The target was an OmpH family outer membrane protein from Oceanospirillales: MRFLNVVLLTMVASFAQAEMNIAVVDMQRAVLASDEAKVAVDKFRAEKKSEIDTITSLELELKAIQDKIAQDGEIMSEDERRKLKNSFEEKATTYKFHRQNMQKAEQQQLQALAQAMEPKMQAALKAIIDEKKFDLVVRPDMVIYNSPGTDITKLLLERLNAAK

The starting antibody Fv, numbered sequentially along each chain, was: VH: EVQLVESGGGLVQPGGSLRLSCSASGFNSPLSEYHWVRQVPGKGLVWISFTNHKGNKKAYADSVRGRFIISRDNAKNTLYLEMNNLRGEDTAVYYCARSDPFDADWGQGTLVTVSS VL: DIQLTQSPDSLAVSLGERATINCKSSQSLLLKALEKNLLNWYQQRPGQPPRLLIHWASNRQSGVPDRFSGSGFGTDFTLTITSLQAEDVAIYYCQQVRRRPWTFGQGTKLEIK

Folding the sequences together gives this model.
Amino acid sequence: MRFLNVVLLTMVASFAQAEMNIAVVDMQRAVLASDEAKVAVDKFRAEKKSEIDTITSLELELKAIQDKIAQDGEIMSEDERRKLKNSFEEKATTYKFHRQNMQKAEQQQLQALAQAMEPKMQAALKAIIDEKKFDLVVRPDMVIYNSPGTDITKLLLERLNAAK
Amino acid sequence: EVQLVESGGGLVQPGGSLRLSCSASGFNSPLSEYHWVRQVPGKGLVWISFTNHKGNKKAYADSVRGRFIISRDNAKNTLYLEMNNLRGEDTAVYYCARSDPFDADWGQGTLVTVSS
Amino acid sequence: DIQLTQSPDSLAVSLGERATINCKSSQSLLLKALEKNLLNWYQQRPGQPPRLLIHWASNRQSGVPDRFSGSGFGTDFTLTITSLQAEDVAIYYCQQVRRRPWTFGQGTKLEIK
Repeated sequence: MRFLNVVLLTMVASFAQAEMNIAVVDMQRAVLASDEAKVAVDKFRAEKKSEIDTITSLELELKAIQDKIAQDGEIMSEDERRKLKNSFEEKATTYKFHRQNMQKAEQQQLQALAQAMEPKMQAALKAIIDEKKFDLVVRPDMVIYNSPGTDITKLLLERLNAAK
Repeated sequence: EVQLVESGGGLVQPGGSLRLSCSASGFNSPLSEYHWVRQVPGKGLVWISFTNHKGNKKAYADSVRGRFIISRDNAKNTLYLEMNNLRGEDTAVYYCARSDPFDADWGQGTLVTVSS
Repeated sequence: DIQLTQSPDSLAVSLGERATINCKSSQSLLLKALEKNLLNWYQQRPGQPPRLLIHWASNRQSGVPDRFSGSGFGTDFTLTITSLQAEDVAIYYCQQVRRRPWTFGQGTKLEIK
């Protein structure tokens, strides 16, 4: 009777160790999709409104030139065509310059946000790990295959948004 | 840079319907144009559909015209693809892509499987 | 529809060597008024979405290394990768945006020899 009970407890422990809870999480994606990130992006856009308006104006001008070429390109004189081509190239160069600078500024802002949110993200992830009892958590770039139920990125996002 | 996230893929029976979504975040020009492009596993890229920045000009590949509907909600920064009367040949990874005159961004894709 | 044919279908190149990928269009991609060829090049690494490398035949995207270059005119286009790196292992696609429907080449798989 007592030896049989010890053997049963040992066999139960062995079965428990055979199942691992594994999760896949994209921490950066969860942070960037969070409400705090949205607020930071909105603040960044408000601060950069003049630069954004410049980029938008150049894009409209480039589109207007393309539309004029589509409408009148076959009947344009060589001189008119050359003027439009030169104007397009000048505006395209200026647009690309401003667009590149804006992309760099946005990347720097998002990096700073991710660093500032790191403690909150780690705390939320730890709470999920403790609650769900995950044995292993991996980044998506370390995974060849995972079933959809193993991806906890959305759950992490929900916890980040709930913690305030 | 604009980050694009597709969702709504899954397993569906022939003749069924599915709605894909694509959320855009980060800097996103109000003049951005959007596309759906699909890729059968192990095969090349096939353009499916387009919508302009206002959502009032649309185009479709012949293989999906009349069955698929592209739309966008600019207030939500979200692109949609309604897929109706699905066929086995529609099985693919579906990408959303953003374009402006000189740049493009792509989402990670969402798998649609059409099978009995 | 404009068809794009890439050659070769696959290519094995030693590290540090040059890789050349060709794309041939069934119709001219030249937009005469702007003197631009509306052909793009994409890189797709295993398990990743496509990444735009080159727009309008020869314009390298921001963040794309100088070892990538595009050239061509009308119907014949070339992507050149000098000093090949291990991270350049991918499938490369040309894409035309001259006329709808926009179409892609069949792809060229680049491997390290």

All structures and outcomes below were predicted by computation, and none was tested experimentally.

## Trial 1: Two tyrosines

This trial looked at heavy-chain F27→Y with F102→Y, and the prediction was reduced binding. Y27 gained a hydrogen bond to target E59 but lost the backbone bond to E106. F102 had nestled among target L62, F88, A92, Y95 and K96, whereas Y102 retained only A92 and Y95. A hydroxyl may have suited that largely nonpolar patch poorly, although neither swap was isolated. Both were discarded.

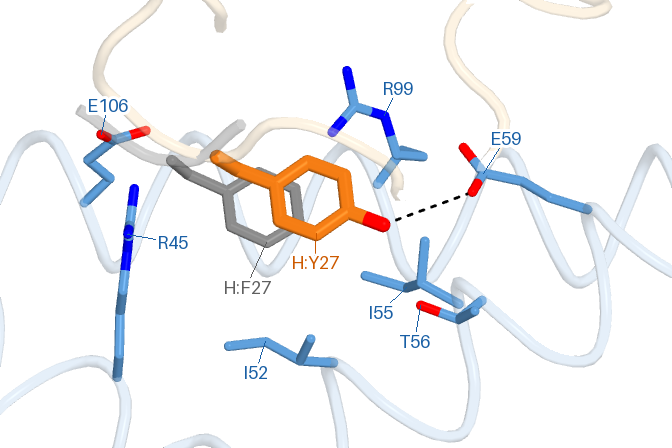
Heavy-chain F27→Y near target I52, E59 and R99, with the old side chain gray, the new one orange and target residues blue. Only one of the repeated predictions is pictured each time, with dashes for its possible hydrogen bonds; the description keeps to bonds found in a majority of the models.

## Trial 2: Light-chain position 62

What light-chain S62→T did to predicted binding, relative to the parent (the best design so far), was essentially nothing. Serine had rested against target Q100, and threonine hydrogen-bonded to it. Such a bond may merely replace one made with water. Serine stayed.

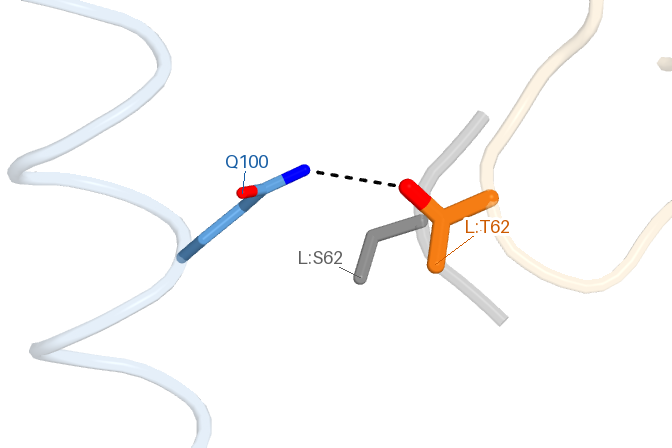
Light-chain S62→T beside target Q100.

## Trial 3: Lysine in CDR-L1

Computed affinity after light-chain L34→K stood far below that of the parent. Leucine had lain against target I69 and F88, but the variant could not be placed reliably on the target. The cost of burying a charge against those hydrophobic residues was a likely cause, and the swap was dropped.

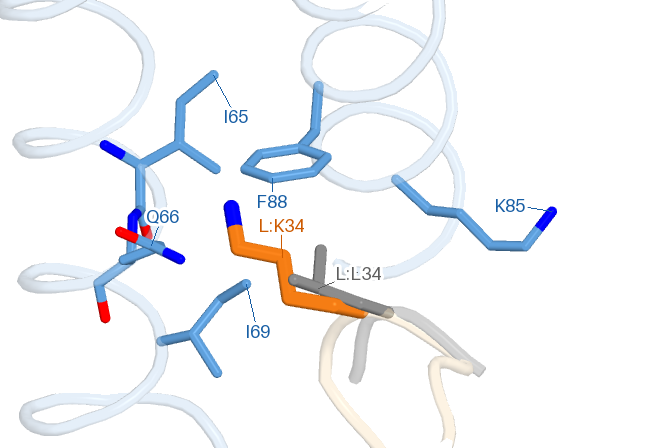
Light-chain L34→K, laid onto the parent's pose, near target I69, K85 and F88.

## Trial 4: Two phenylalanines

For light-chain K32→F with L34→F, the predicted call was sharply reduced binding. K32 had lacked a stable target partner, L34 had engaged target I69 and F88, and the variant had no dependable bound arrangement. A ring may have been too bulky at position 34, though F32 could also have contributed. Neither was kept.

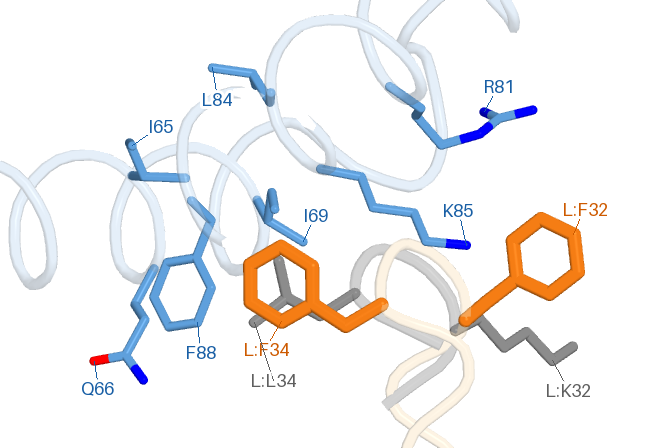
Light-chain L34→F and K32→F near target I69, R81 and F88.

## Trial 5: Light-chain position 35

The effect of light-chain E35→Y on modelled binding was to reduce it. Glutamate had lain along target K85 and formed a salt bridge with it, whereas tyrosine only grazed that lysine. The lost charge pairing probably explained the decline, and E35 was retained.

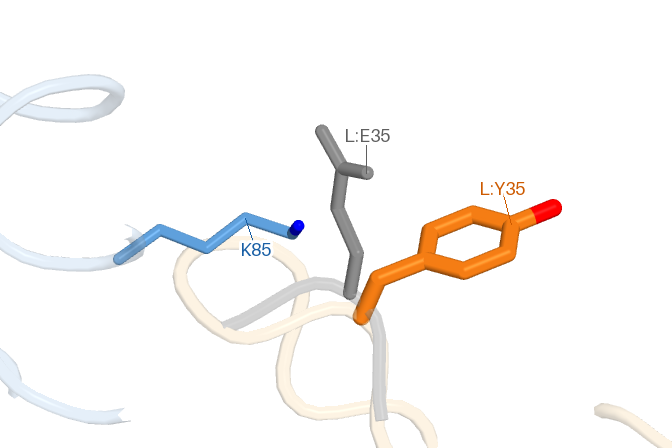
Light-chain E35→Y beside target K85.

## Trial 6: Methionine and arginine

Predicted affinity after heavy-chain F102→M and light-chain S62→R stood below the parent's. Methionine preserved contact with target A92, Y95 and K96 but no longer reached L62 or F88. Arginine stayed against target Q100 and added a hydrogen bond to Q103. The lost aromatic packing may have outweighed that bond, but the effects were not separated. The pair was set aside.

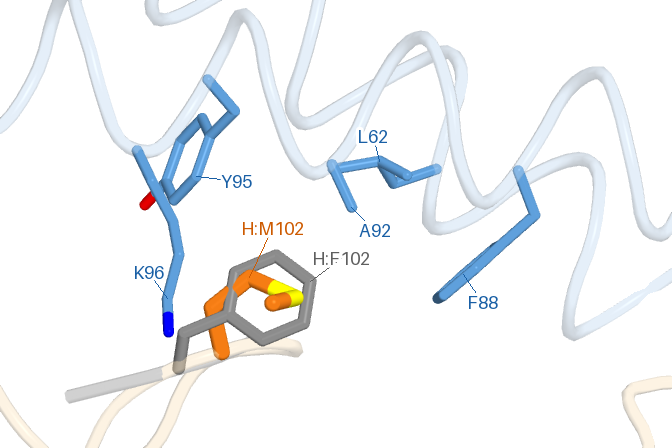
Heavy-chain F102→M among target L62, F88, A92, Y95 and K96.

## Trial 7: Light-chain position 33

Light-chain A33→M was examined next and was predicted to leave binding about the same. Alanine had touched target I69, while methionine also reached G73, M76 and R81. The antibody shifted, bringing heavy-chain H53 against target L60 but breaking the bond from heavy-chain S29 to target E59. Gains and losses may have cancelled, and alanine remained.

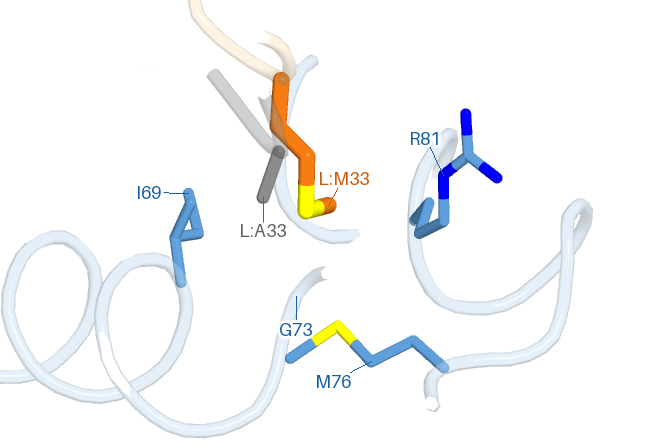
Light-chain A33→M near target I69, G73, M76 and R81.

## Trial 8: Aspartate in CDR-L1

What light-chain L34→D did to predicted binding was weaken it greatly. Leucine's contacts with target I69 and F88 gave way to an uncertain placement of the antibody. Since lysine had fared similarly, the patch appeared to disfavor charge of either sign. Leucine was kept.

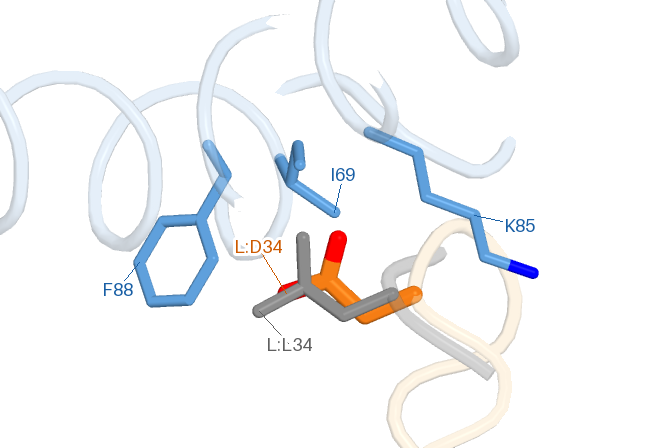
Light-chain L34→D near target I69, K85 and F88.

## Trial 9: Light-chain position 36

Modelled affinity after light-chain K36→R stood level with that of the parent. Both side chains formed a salt bridge with target E89, suggesting that either positive group could serve. The parent went forward unchanged.

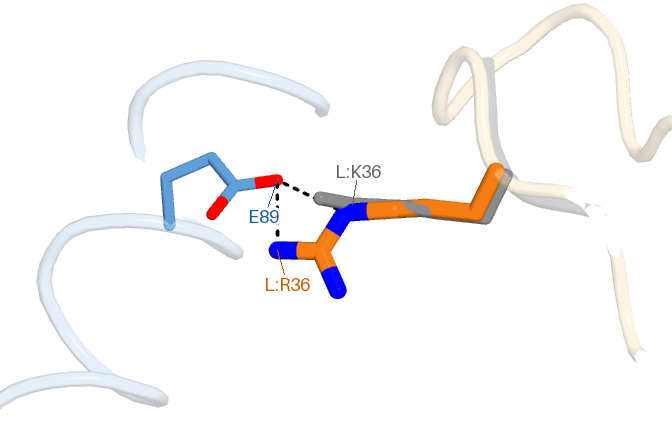
Light-chain K36→R beside target E89.

## Trial 10: Isoleucine and glycine

This trial looked at heavy-chain F27→I with F102→G, and the prediction was much weaker binding. F27 had contacted target I52, R99 and M102, and F102 had covered the patch around target Y95. No trustworthy complex emerged without them. Glycine removes the side chain and loosens the backbone, making it a plausible but unproven cause. Both swaps were rejected.

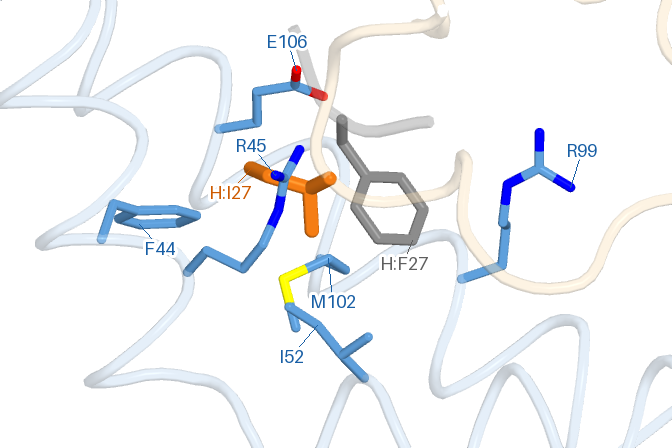
Heavy-chain F27→I near target I52, R99, M102 and E106.

## Trial 11: Leucine and histidine

Relative to the parent, heavy-chain P30→L with light-chain L34→H lowered computed binding. P30 had sat against target T56 and L34 against target I69 and F88, but the variant's position was too uncertain to assign contacts. Either the loss of proline's rigidity or histidine's polarity could have been responsible. Neither swap was carried forward.

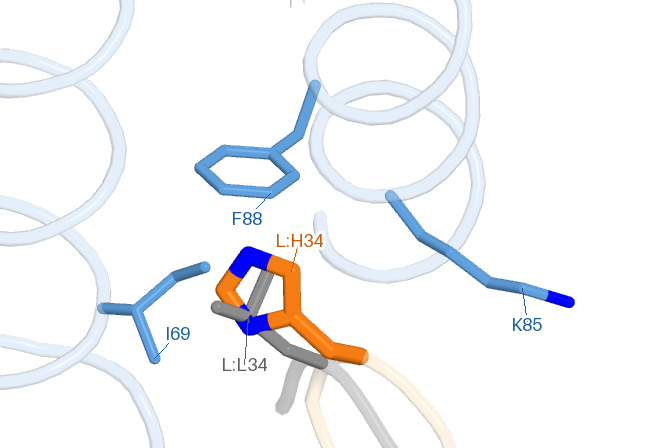
Light-chain L34→H near target I69, K85 and F88.

## Trial 12: Valine and asparagine

Expected affinity after heavy-chain F27→V and R98→N stood roughly level with the parent's. The antibody moved, and V27 met target F44 and E106 instead of I52, R99 and M102. R98 had been close to the like-charged target R99, whereas N98 made no persistent contact. Relief of repulsion may have offset the loss of the ring. The parent was retained.

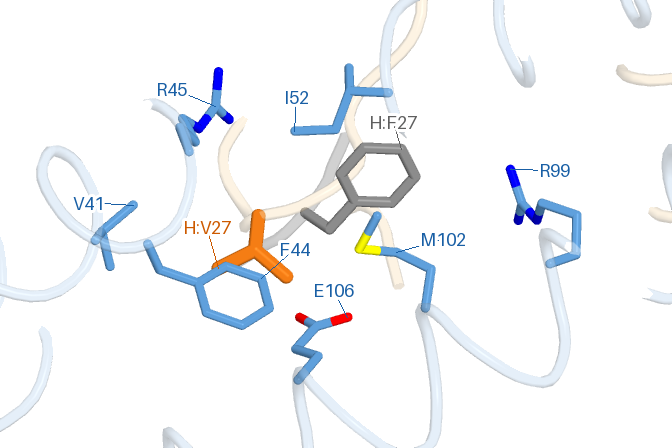
Heavy-chain F27→V near target F44, I52, R99 and E106.

## Trial 13: Tryptophan and arginine

For heavy-chain L31→W with light-chain K32→R, the predicted call was enhanced binding. Leucine had contacted target E59 and L60, while tryptophan lay against I52 and T56. R32 only brushed target E74, where lysine had had no steady partner.

As the antibody shifted, heavy-chain F27 left target I52 for V41, F44 and Q109, and heavy-chain E1 lost its backbone bond to target E106. The large indole may have steered F27 into a more favorable hydrophobic site, although neither swap was tested alone. This variant became the parent.

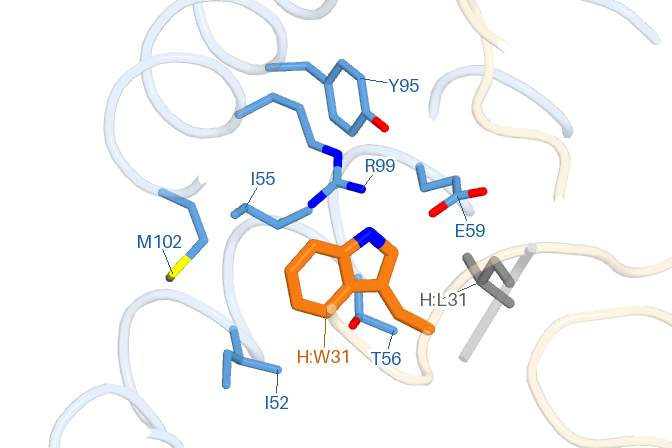
Heavy-chain L31→W near target I52, T56 and E59.

## Trial 14: Leucine and methionine

What heavy-chain W31→L with P101→M did to predicted binding, relative to the new parent, was essentially nothing. Leucine returned from target I52 and T56 to E59 and L60, and heavy-chain F27 moved back to target I52, consistent with position 31 influencing the pose. Methionine kept target L62 but exchanged proline's contacts with E59 and Y95 for Q66 and F88, perhaps compensating for the lost tryptophan. Neither swap was adopted.

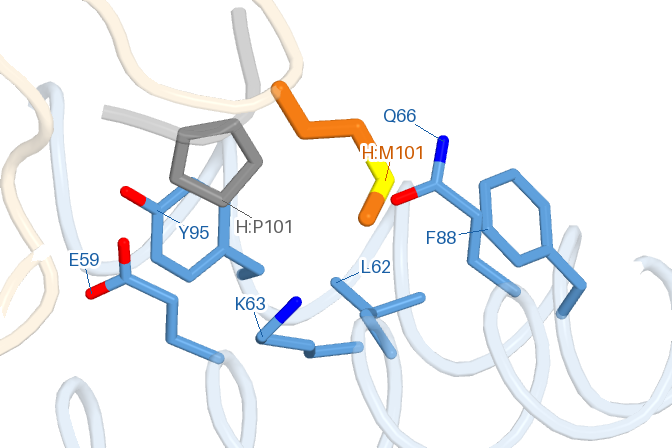
Heavy-chain P101→M near target L62, Q66, F88 and Y95.

## Trial 15: Heavy-chain position 102

Computed affinity after heavy-chain F102→L stood far below that of the parent. The ring had rested on target A92, Y95 and K96, and with leucine no reliable binding mode was found. This single swap suggested that hydrophobicity was insufficient without phenylalanine's broad, flat face. F102 stayed.

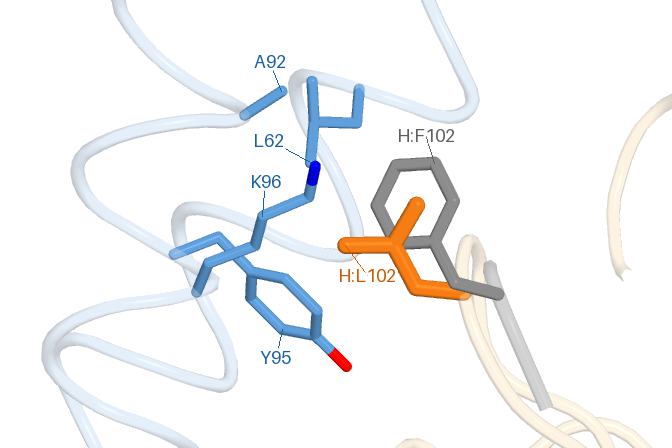
Heavy-chain F102→L among target L62, A92, Y95 and K96.

## Trial 16: Light-chain position 32

This trial looked at light-chain R32→S, and the prediction was no appreciable change in binding. Arginine had skimmed target E74, and serine made equally marginal contact with target R81. Arginine thus seemed dispensable, which pointed indirectly to heavy-chain W31 as the source of the gain in trial 13. The parent kept R32.

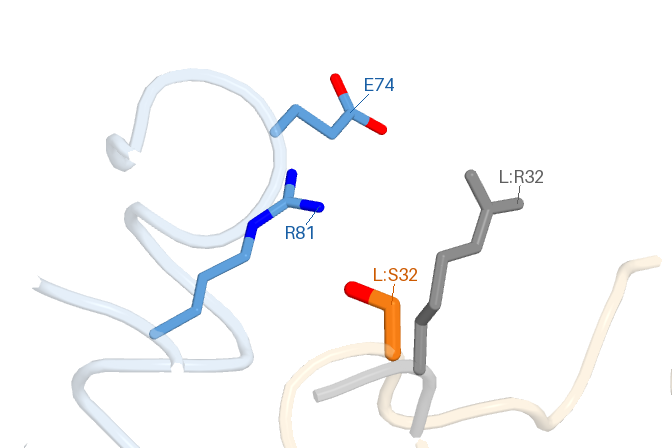
Light-chain R32→S near target E74 and R81.

## Trial 17: Heavy-chain position 100

What heavy-chain D100→R did to predicted binding was improve it greatly. Aspartate had formed a salt bridge with target R99 while lying close to the like-charged E59. Arginine reversed the arrangement, pairing with E59 while lying near R99.

Heavy-chain F102 also regained target F88, and heavy-chain R98 was no longer close to target R99. Since attraction and repulsion were present both before and after, these secondary changes or a better-placed salt bridge may have accounted for the gain. The swap was kept.

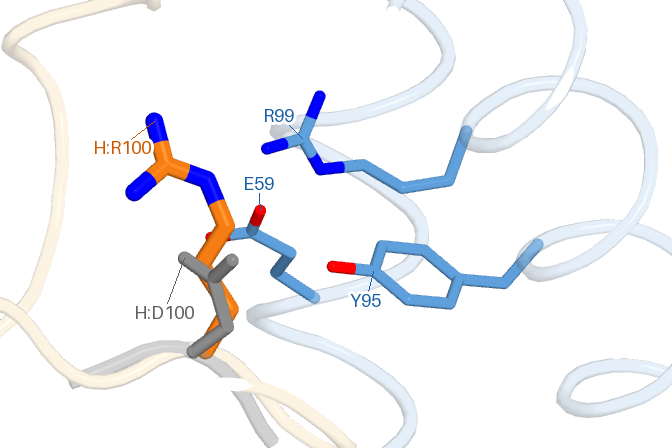
Heavy-chain D100→R near target E59, Y95 and R99.

## The resulting design

The best design overall carried heavy-chain L31→W and D100→R with light-chain K32→R, and was predicted to bind far better than the starting Fv. Its sequence was: VH: EVQLVESGGGLVQPGGSLRLSCSASGFNSPWSEYHWVRQVPGKGLVWISFTNHKGNKKAYADSVRGRFIISRDNAKNTLYLEMNNLRGEDTAVYYCARSRPFDADWGQGTLVTVSS VL: DIQLTQSPDSLAVSLGERATINCKSSQSLLLRALEKNLLNWYQQRPGQPPRLLIHWASNRQSGVPDRFSGSGFGTDFTLTITSLQAEDVAIYYCQQVRRRPWTFGQGTKLEIK

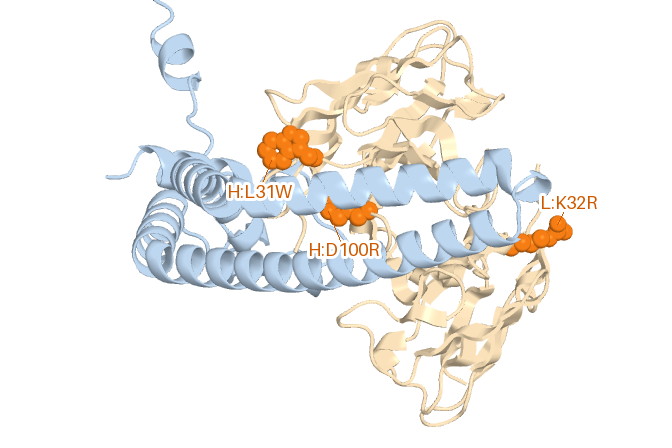
The final complex, with the target pale blue, the binder pale orange and side chains differing from the start as orange spheres.

## What the target favored

The predictions favored hydrophobic anchors on the target's helices. In the confidently modelled final interface, heavy-chain F102 covered target F88, A92, Y95 and K96, and light-chain L34 lay against target I69, K85 and F88. Every variant that altered either anchor fared worse. Heavy-chain F27 occupied a site including target V41, F44, L110 and L113. Tryptophan at heavy-chain 31 appeared to promote that placement, although it was not itself among the final contacts.

Around these anchors, the predictions favored complementary charges, above all arginine at heavy-chain 100 facing target E59, along with glutamate at light-chain 35 facing target K85. Light-chain positions 32, 33, 36 and 62 tolerated the single swaps tried there without benefit.

The clearest changes to avoid were a charge at light-chain 34, leucine at heavy-chain 102 and loss of the salt bridge at light-chain 35. Paired swaps also argued, less directly, against phenylalanine or histidine at light-chain 34 and tyrosine, methionine or glycine at heavy-chain 102.